# Design review: a nanobody against 8-oxo-dGTP diphosphatase

The target is 8-oxo-dGTP diphosphatase from Mycoplasmatota, and the binder is a nanobody numbered sequentially along its chain.

Target: MMIFKYTLVFIKCEDEILLINREKPSWMGRWNGIGGRIEDGETPDECAKRELFEETGMVVDDLQCLAKVGWIISDDYETLGGMYCYLGEIDHSKKIHTPVKTDEGIIDWKKISWIMDEENTGIPDNIPTFLPGMLVGDYKTYLCKYLHKFDLLGETIEHSLEFPDIKIK

Starting nanobody: QVQLVESGGGLVQAGGSLRLSCTASGRTSSIFIMAWFRQAPGKEREFLATVFWANGRAYYMDSVKGRFTISRDKGKNTVYLQMDSLKPEDTAVYYCTAVLAGVVGGQYWGQGTQVTVSS

Predicted structure:
Amino acid sequence: MMIFKYTLVFIKCEDEILLINREKPSWMGRWNGIGGRIEDGETPDECAKRELFEETGMVVDDLQCLAKVGWIISDDYETLGGMYCYLGEIDHSKKIHTPVKTDEGIIDWKKISWIMDEENTGIPDNIPTFLPGMLVGDYKTYLCKYLHKFDLLGETIEHSLEFPDIKIK
Amino acid sequence: QVQLVESGGGLVQAGGSLRLSCTASGRTSSIFIMAWFRQAPGKEREFLATVFWANGRAYYMDSVKGRFTISRDKGKNTVYLQMDSLKPEDTAVYYCTAVLAGVVGGQYWGQGTQVTVSS
Repeated sequence: MMIFKYTLVFIKCEDEILLINREKPSWMGRWNGIGGRIEDGETPDECAKRELFEETGMVVDDLQCLAKVGWIISDDYETLGGMYCYLGEIDHSKKIHTPVKTDEGIIDWKKISWIMDEENTGIPDNIPTFLPGMLVGDYKTYLCKYLHKFDLLGETIEHSLEFPDIKIK
Repeated sequence: QVQLVESGGGLVQAGGSLRLSCTASGRTSSIFIMAWFRQAPGKEREFLATVFWANGRAYYMDSVKGRFTISRDKGKNTVYLQMDSLKPEDTAVYYCTAVLAGVVGGQYWGQGTQVTVSS
């Protein structure tokens, strides 16, 4: 899809997910999934695996795309973007020690209960909307509408379960 | 492995209420999440609500928020779906699922229970 130019990867181990707090814009300042931009000639699956390896050194063979999450800012179609969201699972024997400083930022295992806490401001506010479905194997496309141009990781005004232009076919 | 058995389905008039139960047996100590889905004839399976096993926190899809309540009883290894203000559109087979912590690919499904809401 033309607007889905990014991947987001959650690696789950027991009741925790590996997150990154990036040191640079965009997406800086809050804990988010592993991921990045899909390169020319690269599939979303290839991007998800590449970004996971680049940012963490991990190889997880069974990454499942379980959500697509789009965004729009101030109803401005020129801001329209989105990401393919992946979930992978490892057993405890493959769990890397954290926190670890990387070139992209700090990676650390975070309790899913902390991620889902309604009072948590340390993560993008859209994650609690789409993560529960991913955890139970539900696949959906979400639209996150934001009020302010620079607040992509900030307050979401509205979530929609459908992108008419994206869900067709 | 975990076995899940749903109960409490049946026929109910529009505007009525129904409570579904799903009891887990077997290797239940690793249960991390339980959830309810439904599937109407000719439609895709629809995720409704989930509950985190340890703390009992619940999350709902917009289609049922305010009308359905998911809860769990850890002592009975049972998840519930309280369905209020039922509509004919809620007619479906309702399935429970459980996701286990520490077991890669450890997700199990019940056989489903029919809910029919008459107008």

The structures and outcomes below are all computed by a structure prediction model, not measured, and real binding may differ.

## CDR3 against E89, I90 and D91

Trial 1 starts from the nanobody above as the current lead and makes two swaps in CDR3, G102D + V104P. For this variant, the predicted strength of binding grows, and it becomes the current lead. In the starting design, V104 packs against target residues E89, I90 and D91, while G102 only grazes the target's E14. Both new side chains keep those same contacts, so the contact picture doesn't explain the gain, and the pair can't be split.

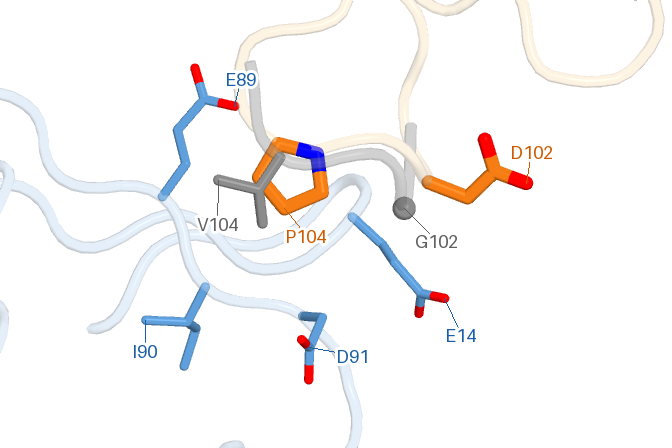
G102D + V104P, with the old side chains in gray, the new ones in orange and target residues E14, E89, I90 and D91 in blue. Only one of the repeated predictions is pictured each time, with dashes for its possible hydrogen bonds; the description keeps to bonds found in a majority of the models.

## CDR2 and the inner face of CDR1

Trial 2 makes two swaps in CDR2, T50S + Y59M. In terms of predicted binding, the pair is a large step backward from the current lead, which stays. In the lead, Y59 packs on the target's M116 and P132, and its side chain hydrogen-bonds to the backbone of M116. T50 makes only light contact with P132 and V136. The variant's pose is too uncertain to read new contacts. Methionine can fill greasy space but has no hydroxyl, so the lost hydrogen bond may be part of the cost.

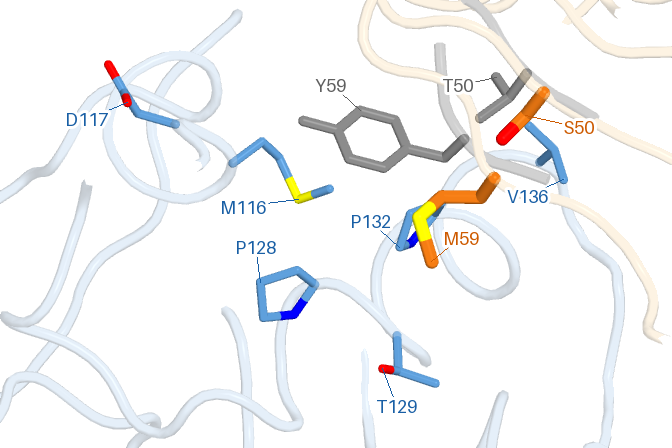
T50S + Y59M, shown with target residues M116, D117, P128, T129, P132 and V136.

Trial 3 pairs a CDR1 swap with a CDR3 swap, A35K + P104R. My guess, from the prediction, is that this weakens binding severely, so the current lead stays. A35 is a small residue against the target's V136, and P104 packs on E89, I90 and D91. The model doesn't settle on a reliable placement for the variant. A long, charged lysine is probably a poor match for the space beside V136, though the arginine may share the blame.

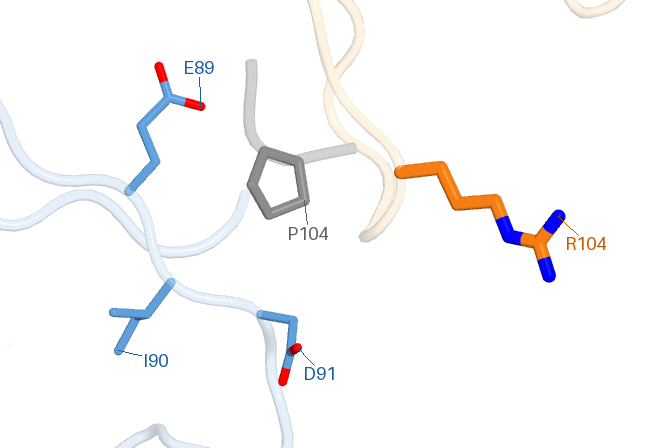
P104R, laid onto the earlier design's pose, with target residues E89, I90 and D91.

Trial 4 enlarges one side chain in CDR1 and one in CDR3, I33F + A101I. Carrying both, the complex is predicted to be far less stable than the current lead, which is kept. In the lead, I33 packs on the target's L135 and A101 sits against E14. Where the new side chains go can't be told with confidence. Both swaps add bulk at positions already in contact, so crowding is a plausible cause, at either site or both.

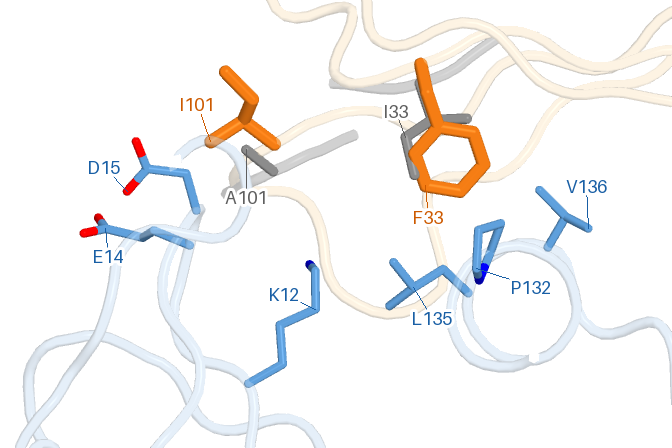
I33F + A101I, with target residues K12, E14, D15, P132, L135 and V136.

Trial 5 returns to position 33 and adds a swap late in CDR3, I33T + Q107R. For this variant, the predicted strength of binding shrinks sharply, and the current lead holds. Q107 packs on the target's V136 and its side chain hydrogen-bonds to that residue's backbone, while I33 covers L135. The model gives no dependable contacts for the replacements. Threonine is smaller and more polar than isoleucine, which probably suits L135 less well, but the change at Q107 is an equally open suspect.

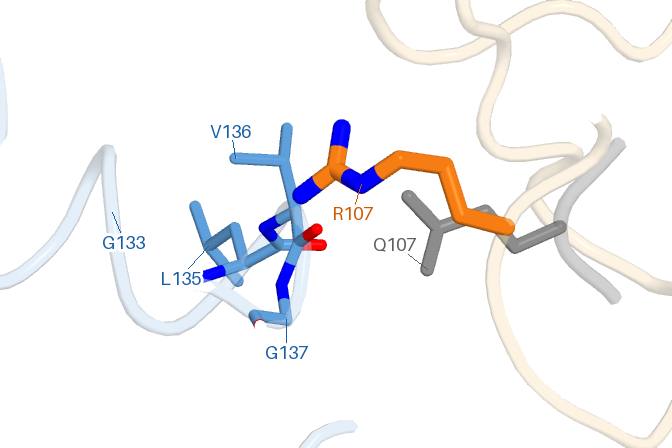
Q107R, laid onto the earlier design's pose, with target residues G133, L135, V136 and G137.

## From Y59 to the tip of CDR3

Trial 6 combines a CDR2 swap with a CDR3 swap, Y59G + L100E. In terms of predicted binding, it is a large step backward from the current lead, which remains in place. Glycine has no side chain, so it can't supply the tyrosine's packing on M116 and P132 or its side-chain hydrogen bond to M116. That loss probably matters. L100 only brushes the target's K12, and although glutamate carries the opposite charge to that lysine, any attraction doesn't rescue the pair. The variant's own pose is unclear.

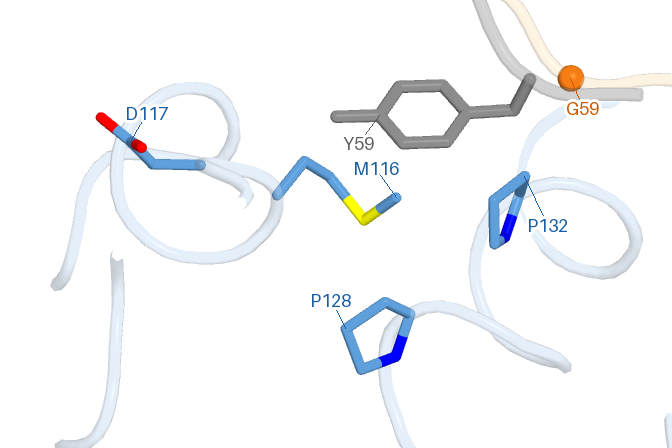
Y59G, with target residues M116, D117, P128 and P132.

Trial 7 changes two neighbors in CDR3, A101F + D102S. My guess, again from the prediction, is that the pair weakens binding severely; the current lead is unchanged. A101 packs on the target's E14, and D102 touches the same residue lightly. No trustworthy arrangement emerges for the new side chains. Phenylalanine is much larger than alanine, so a lack of room beside E14 is a reasonable inference, with the loss of D102 as a possible contributor.

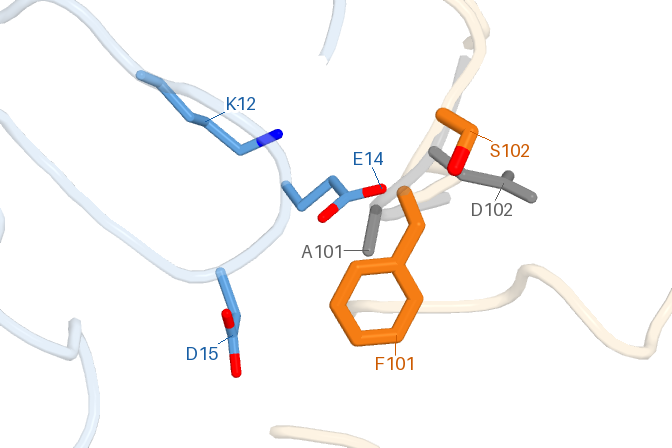
A101F + D102S, with target residues K12, E14 and D15.

## Position 32, position 57 and the E14 contact

Trial 8 swaps one residue in CDR1 and one in CDR2, F32W + R57Q. Carrying them, the complex is predicted to be far less stable than the current lead, which stays. F32 lies on the target's K12, D15 and I112. R57 packs on D117 and forms salt bridges with D117 and E118. The variant's contacts can't be read reliably. Glutamine has no charge to keep those salt bridges, and tryptophan is bulkier than phenylalanine; either could contribute.

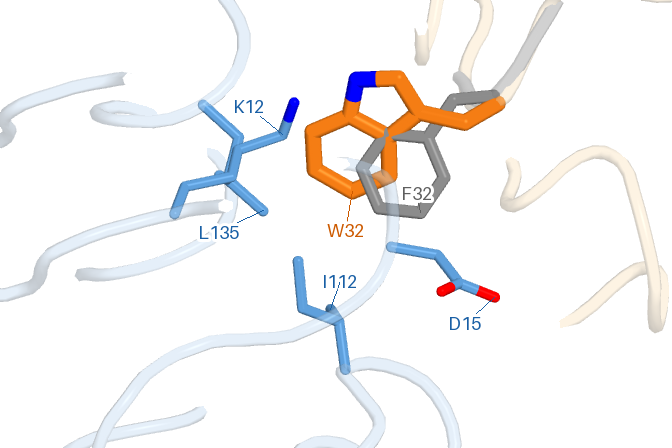
F32W, laid onto the earlier design's pose, with target residues K12, D15, I112 and L135.

Trial 9 makes two small swaps in CDR3, A101S + D102G. For this variant, the predicted strength of binding shrinks sharply, so the current lead stays. Here the pose is readable. S101 still packs on the target's E14, and the backbone of G102 gains a hydrogen bond to E89. In exchange, P104 loses its packing on E89 and D91, and the backbone of G105 loses its hydrogen bond to E89. The likeliest reading is that the loop has shifted, and that one new bond doesn't repay the losses.

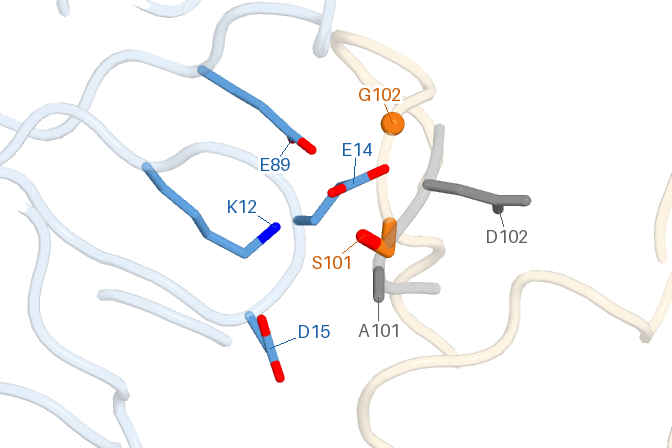
A101S + D102G, with target residues K12, E14, D15 and E89.

Trial 10 revisits CDR1 and CDR2 with F32I + R57Y. In terms of predicted binding, it is neither a gain nor a loss relative to the current lead, which is therefore retained. I32 keeps D15 but gives up K12 and I112. Y57 swaps the salt bridges for packing on M116 and D117 and a hydrogen bond to D117. Nearby, Y59 lets go of M116 and bonds to the backbone of T129, F52 trades L135 for P132, and N55 gains a hydrogen bond to the backbone of S113. The gains and losses seem to offset each other.

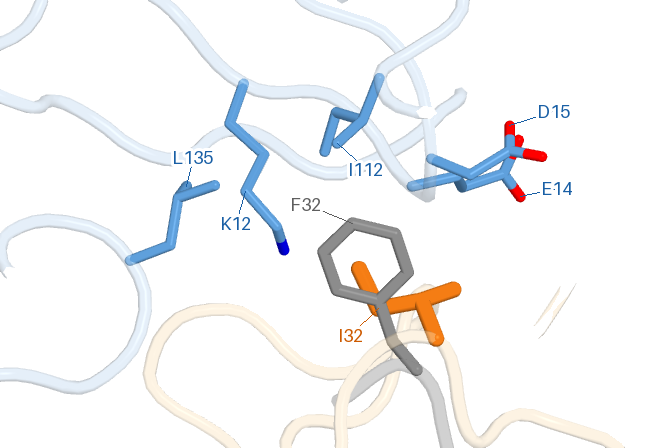
F32I, with target residues K12, E14, D15, I112 and L135.

## The wall formed by L135 and V136

Trial 11 makes two conservative swaps, I33L in CDR1 + V103L in CDR3. My guess from the prediction is that they weaken binding severely, and the current lead stands. L33 still packs on the target's L135 and even adds V136, while L103 grazes E89 much as V103 did. The visible cost is that V99 no longer packs on V136. That seems small for so large a drop, so the contacts explain it only in part. Leucine's different shape may disturb the packing around it.

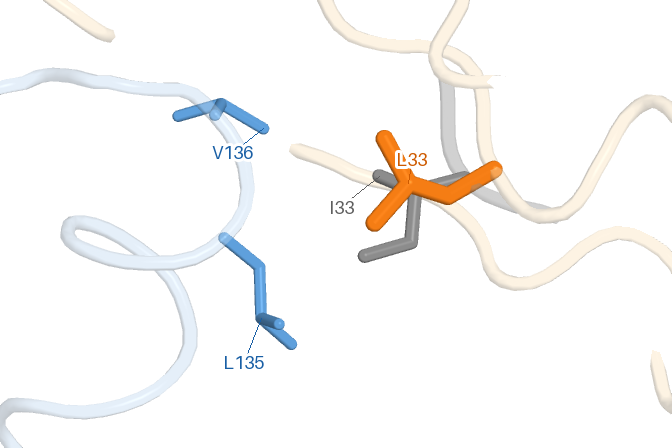
I33L, with target residues L135 and V136.

Trial 12 pairs A35T in CDR1 + R57Y in CDR2. Carrying both, the complex is predicted to be far less stable than the current lead, which is kept. R57Y also appears in trial 10, where the pair holds level, so suspicion falls on A35T, although the partner swap differs. A35 packs on V136, and threonine is both larger and more polar, which may not suit that spot. The variant's pose is too uncertain to confirm this.

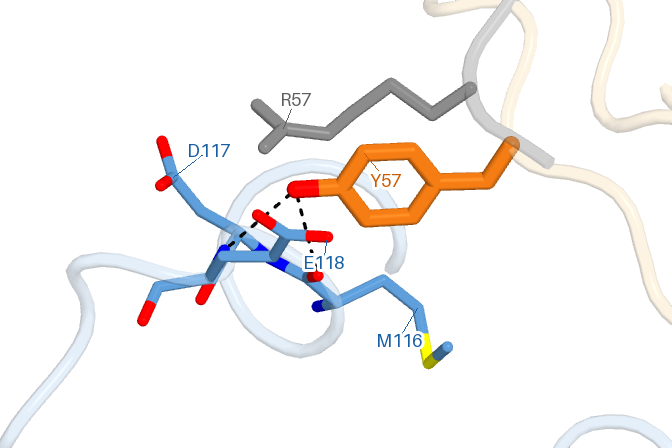
R57Y, with target residues M116, D117 and E118.

## The outer edge of CDR1 and CDR2

Trial 13 tries another pair at these positions, F32L + R57K. For this variant, the predicted strength of binding grows, and it becomes the current lead. L32 keeps its packing on D15 but drops K12 and I112, and K57 only skims E118 where R57 made salt bridges with D117 and E118. The design improves while its listed contacts thin out, so they don't explain the result. They do suggest that those salt bridges aren't essential.

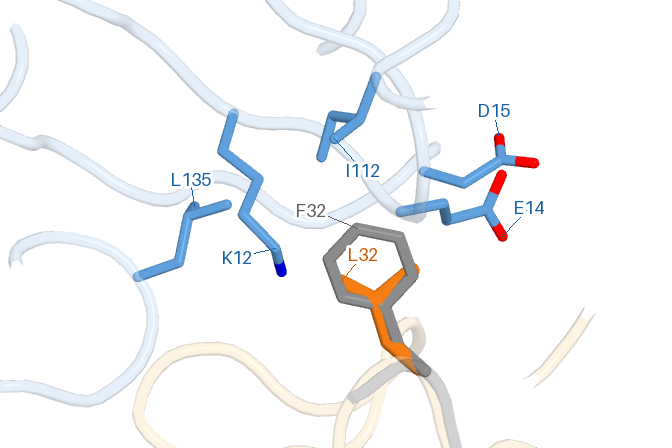
F32L, with target residues K12, E14, D15, I112 and L135.

Trial 14 puts phenylalanine back in CDR1 and changes CDR2, L32F + Y59R. In terms of predicted binding, it is a large step backward from the current lead, which stays. F32 now packs on K12, I112 and L135 but not D15. R59 keeps the tyrosine's contacts with M116 and P132, including the hydrogen bond to the M116 backbone, and adds a salt bridge with E118. P104 loses I90. More contact and more charge pairing don't bring a better prediction, and that one loss hardly accounts for the drop.

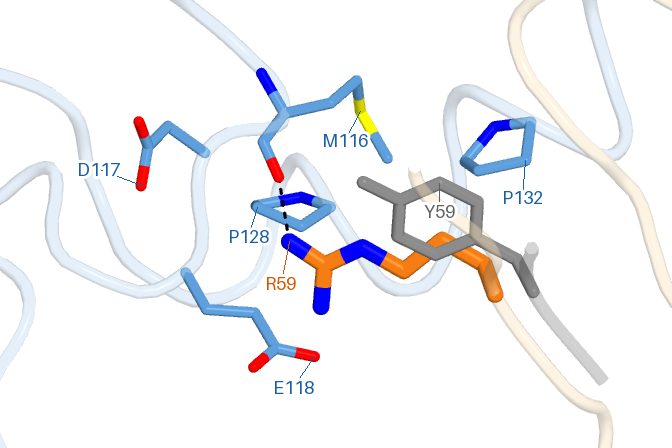
Y59R, with target residues M116, D117, E118, P128 and P132.

## Back to E89, I90 and D91

Trial 15 combines A54D in CDR2 + P104V in CDR3. My guess, following the prediction, is that the pair strengthens binding, and it becomes the current lead. V104, the residue present at the start, packs on E89, I90 and D91 just as P104 did. Neither A54 nor D54 has a steady contact with the target. I33 gains packing on V136, which may help, but the contacts don't show which swap is responsible.

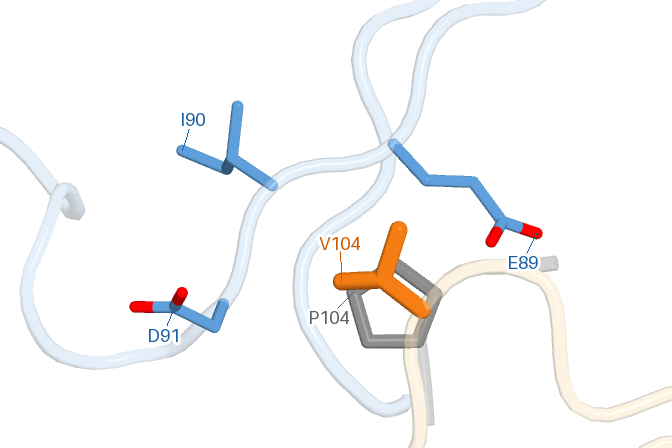
P104V, with target residues E89, I90 and D91.

Trial 16 makes two swaps in CDR3, D102L + V104S. Carrying them, the complex is predicted to be far less stable than the current lead, which stays. S104 has no steady contact with the target, whereas V104 covered E89, I90 and D91. V103 picks up I90 and D91, and L102 touches E14 and E89 lightly. Elsewhere, A35 loses V136, Y59 loses P132, and the backbone of G105 loses its hydrogen bond to E89. Serine is small and polar, so it probably can't replace valine's greasy packing.

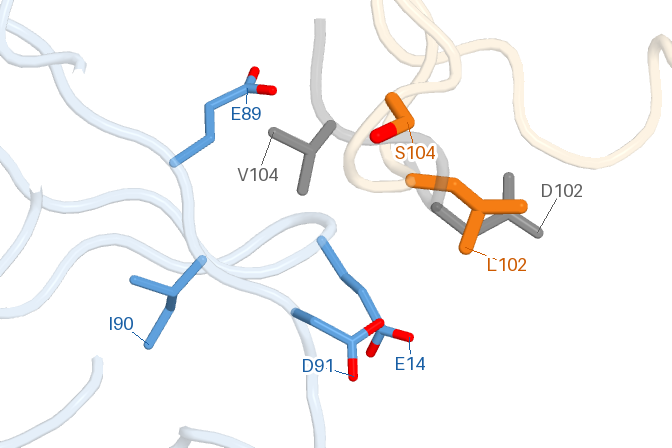
D102L + V104S, with target residues E14, E89, I90 and D91.

## The final design and what this target wants

The best design overall is the lead from trial 15, predicted to be far better than the start. It carries F32L, A54D, R57K and G102D, with V104 restored.

Final design: QVQLVESGGGLVQAGGSLRLSCTASGRTSSILIMAWFRQAPGKEREFLATVFWDNGKAYYMDSVKGRFTISRDKGKNTVYLQMDSLKPEDTAVYYCTAVLADVVGGQYWGQGTQVTVSS

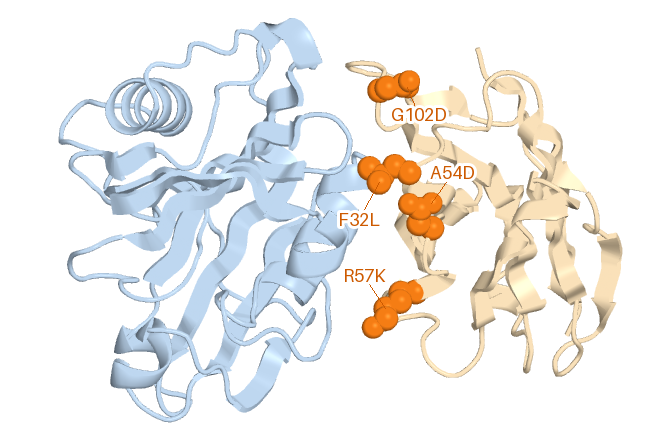
The whole final complex, with the target in pale blue, the binder in pale orange and the side chains that differ from the start as orange spheres.

The predictions favor a close-fitting, mostly greasy core. Isoleucine at 33 faces L135 and V136, and phenylalanine, threonine and leucine there all come with large losses. Alanine at 35 sits against V136, where lysine and threonine fare badly. Alanine at 101 sits against E14, and no larger replacement holds up, not even serine. Each of these swaps has a partner, so the pattern is stronger than any single case.

Tyrosine at 59 is favored for combining packing on M116 and P132 with a side-chain hydrogen bond to M116's backbone. Methionine, glycine and arginine all fall far short, even though arginine keeps those contacts. At 104, valine or proline can cover E89, I90 and D91, while variants with arginine or serine do poorly. Q107 is best left alone, since its one replacement accompanies a large loss.

The edge is more forgiving. Leucine at 32 and lysine at 57 arrive together in a better design, and isoleucine with tyrosine holds level. Aspartate at 102 and at 54 also belongs to improved pairs, but neither has a clear contact-based reason. What the predictions warn against is added bulk or polarity in the core, and trusting an extra hydrogen bond or salt bridge to make up for a disturbed fit.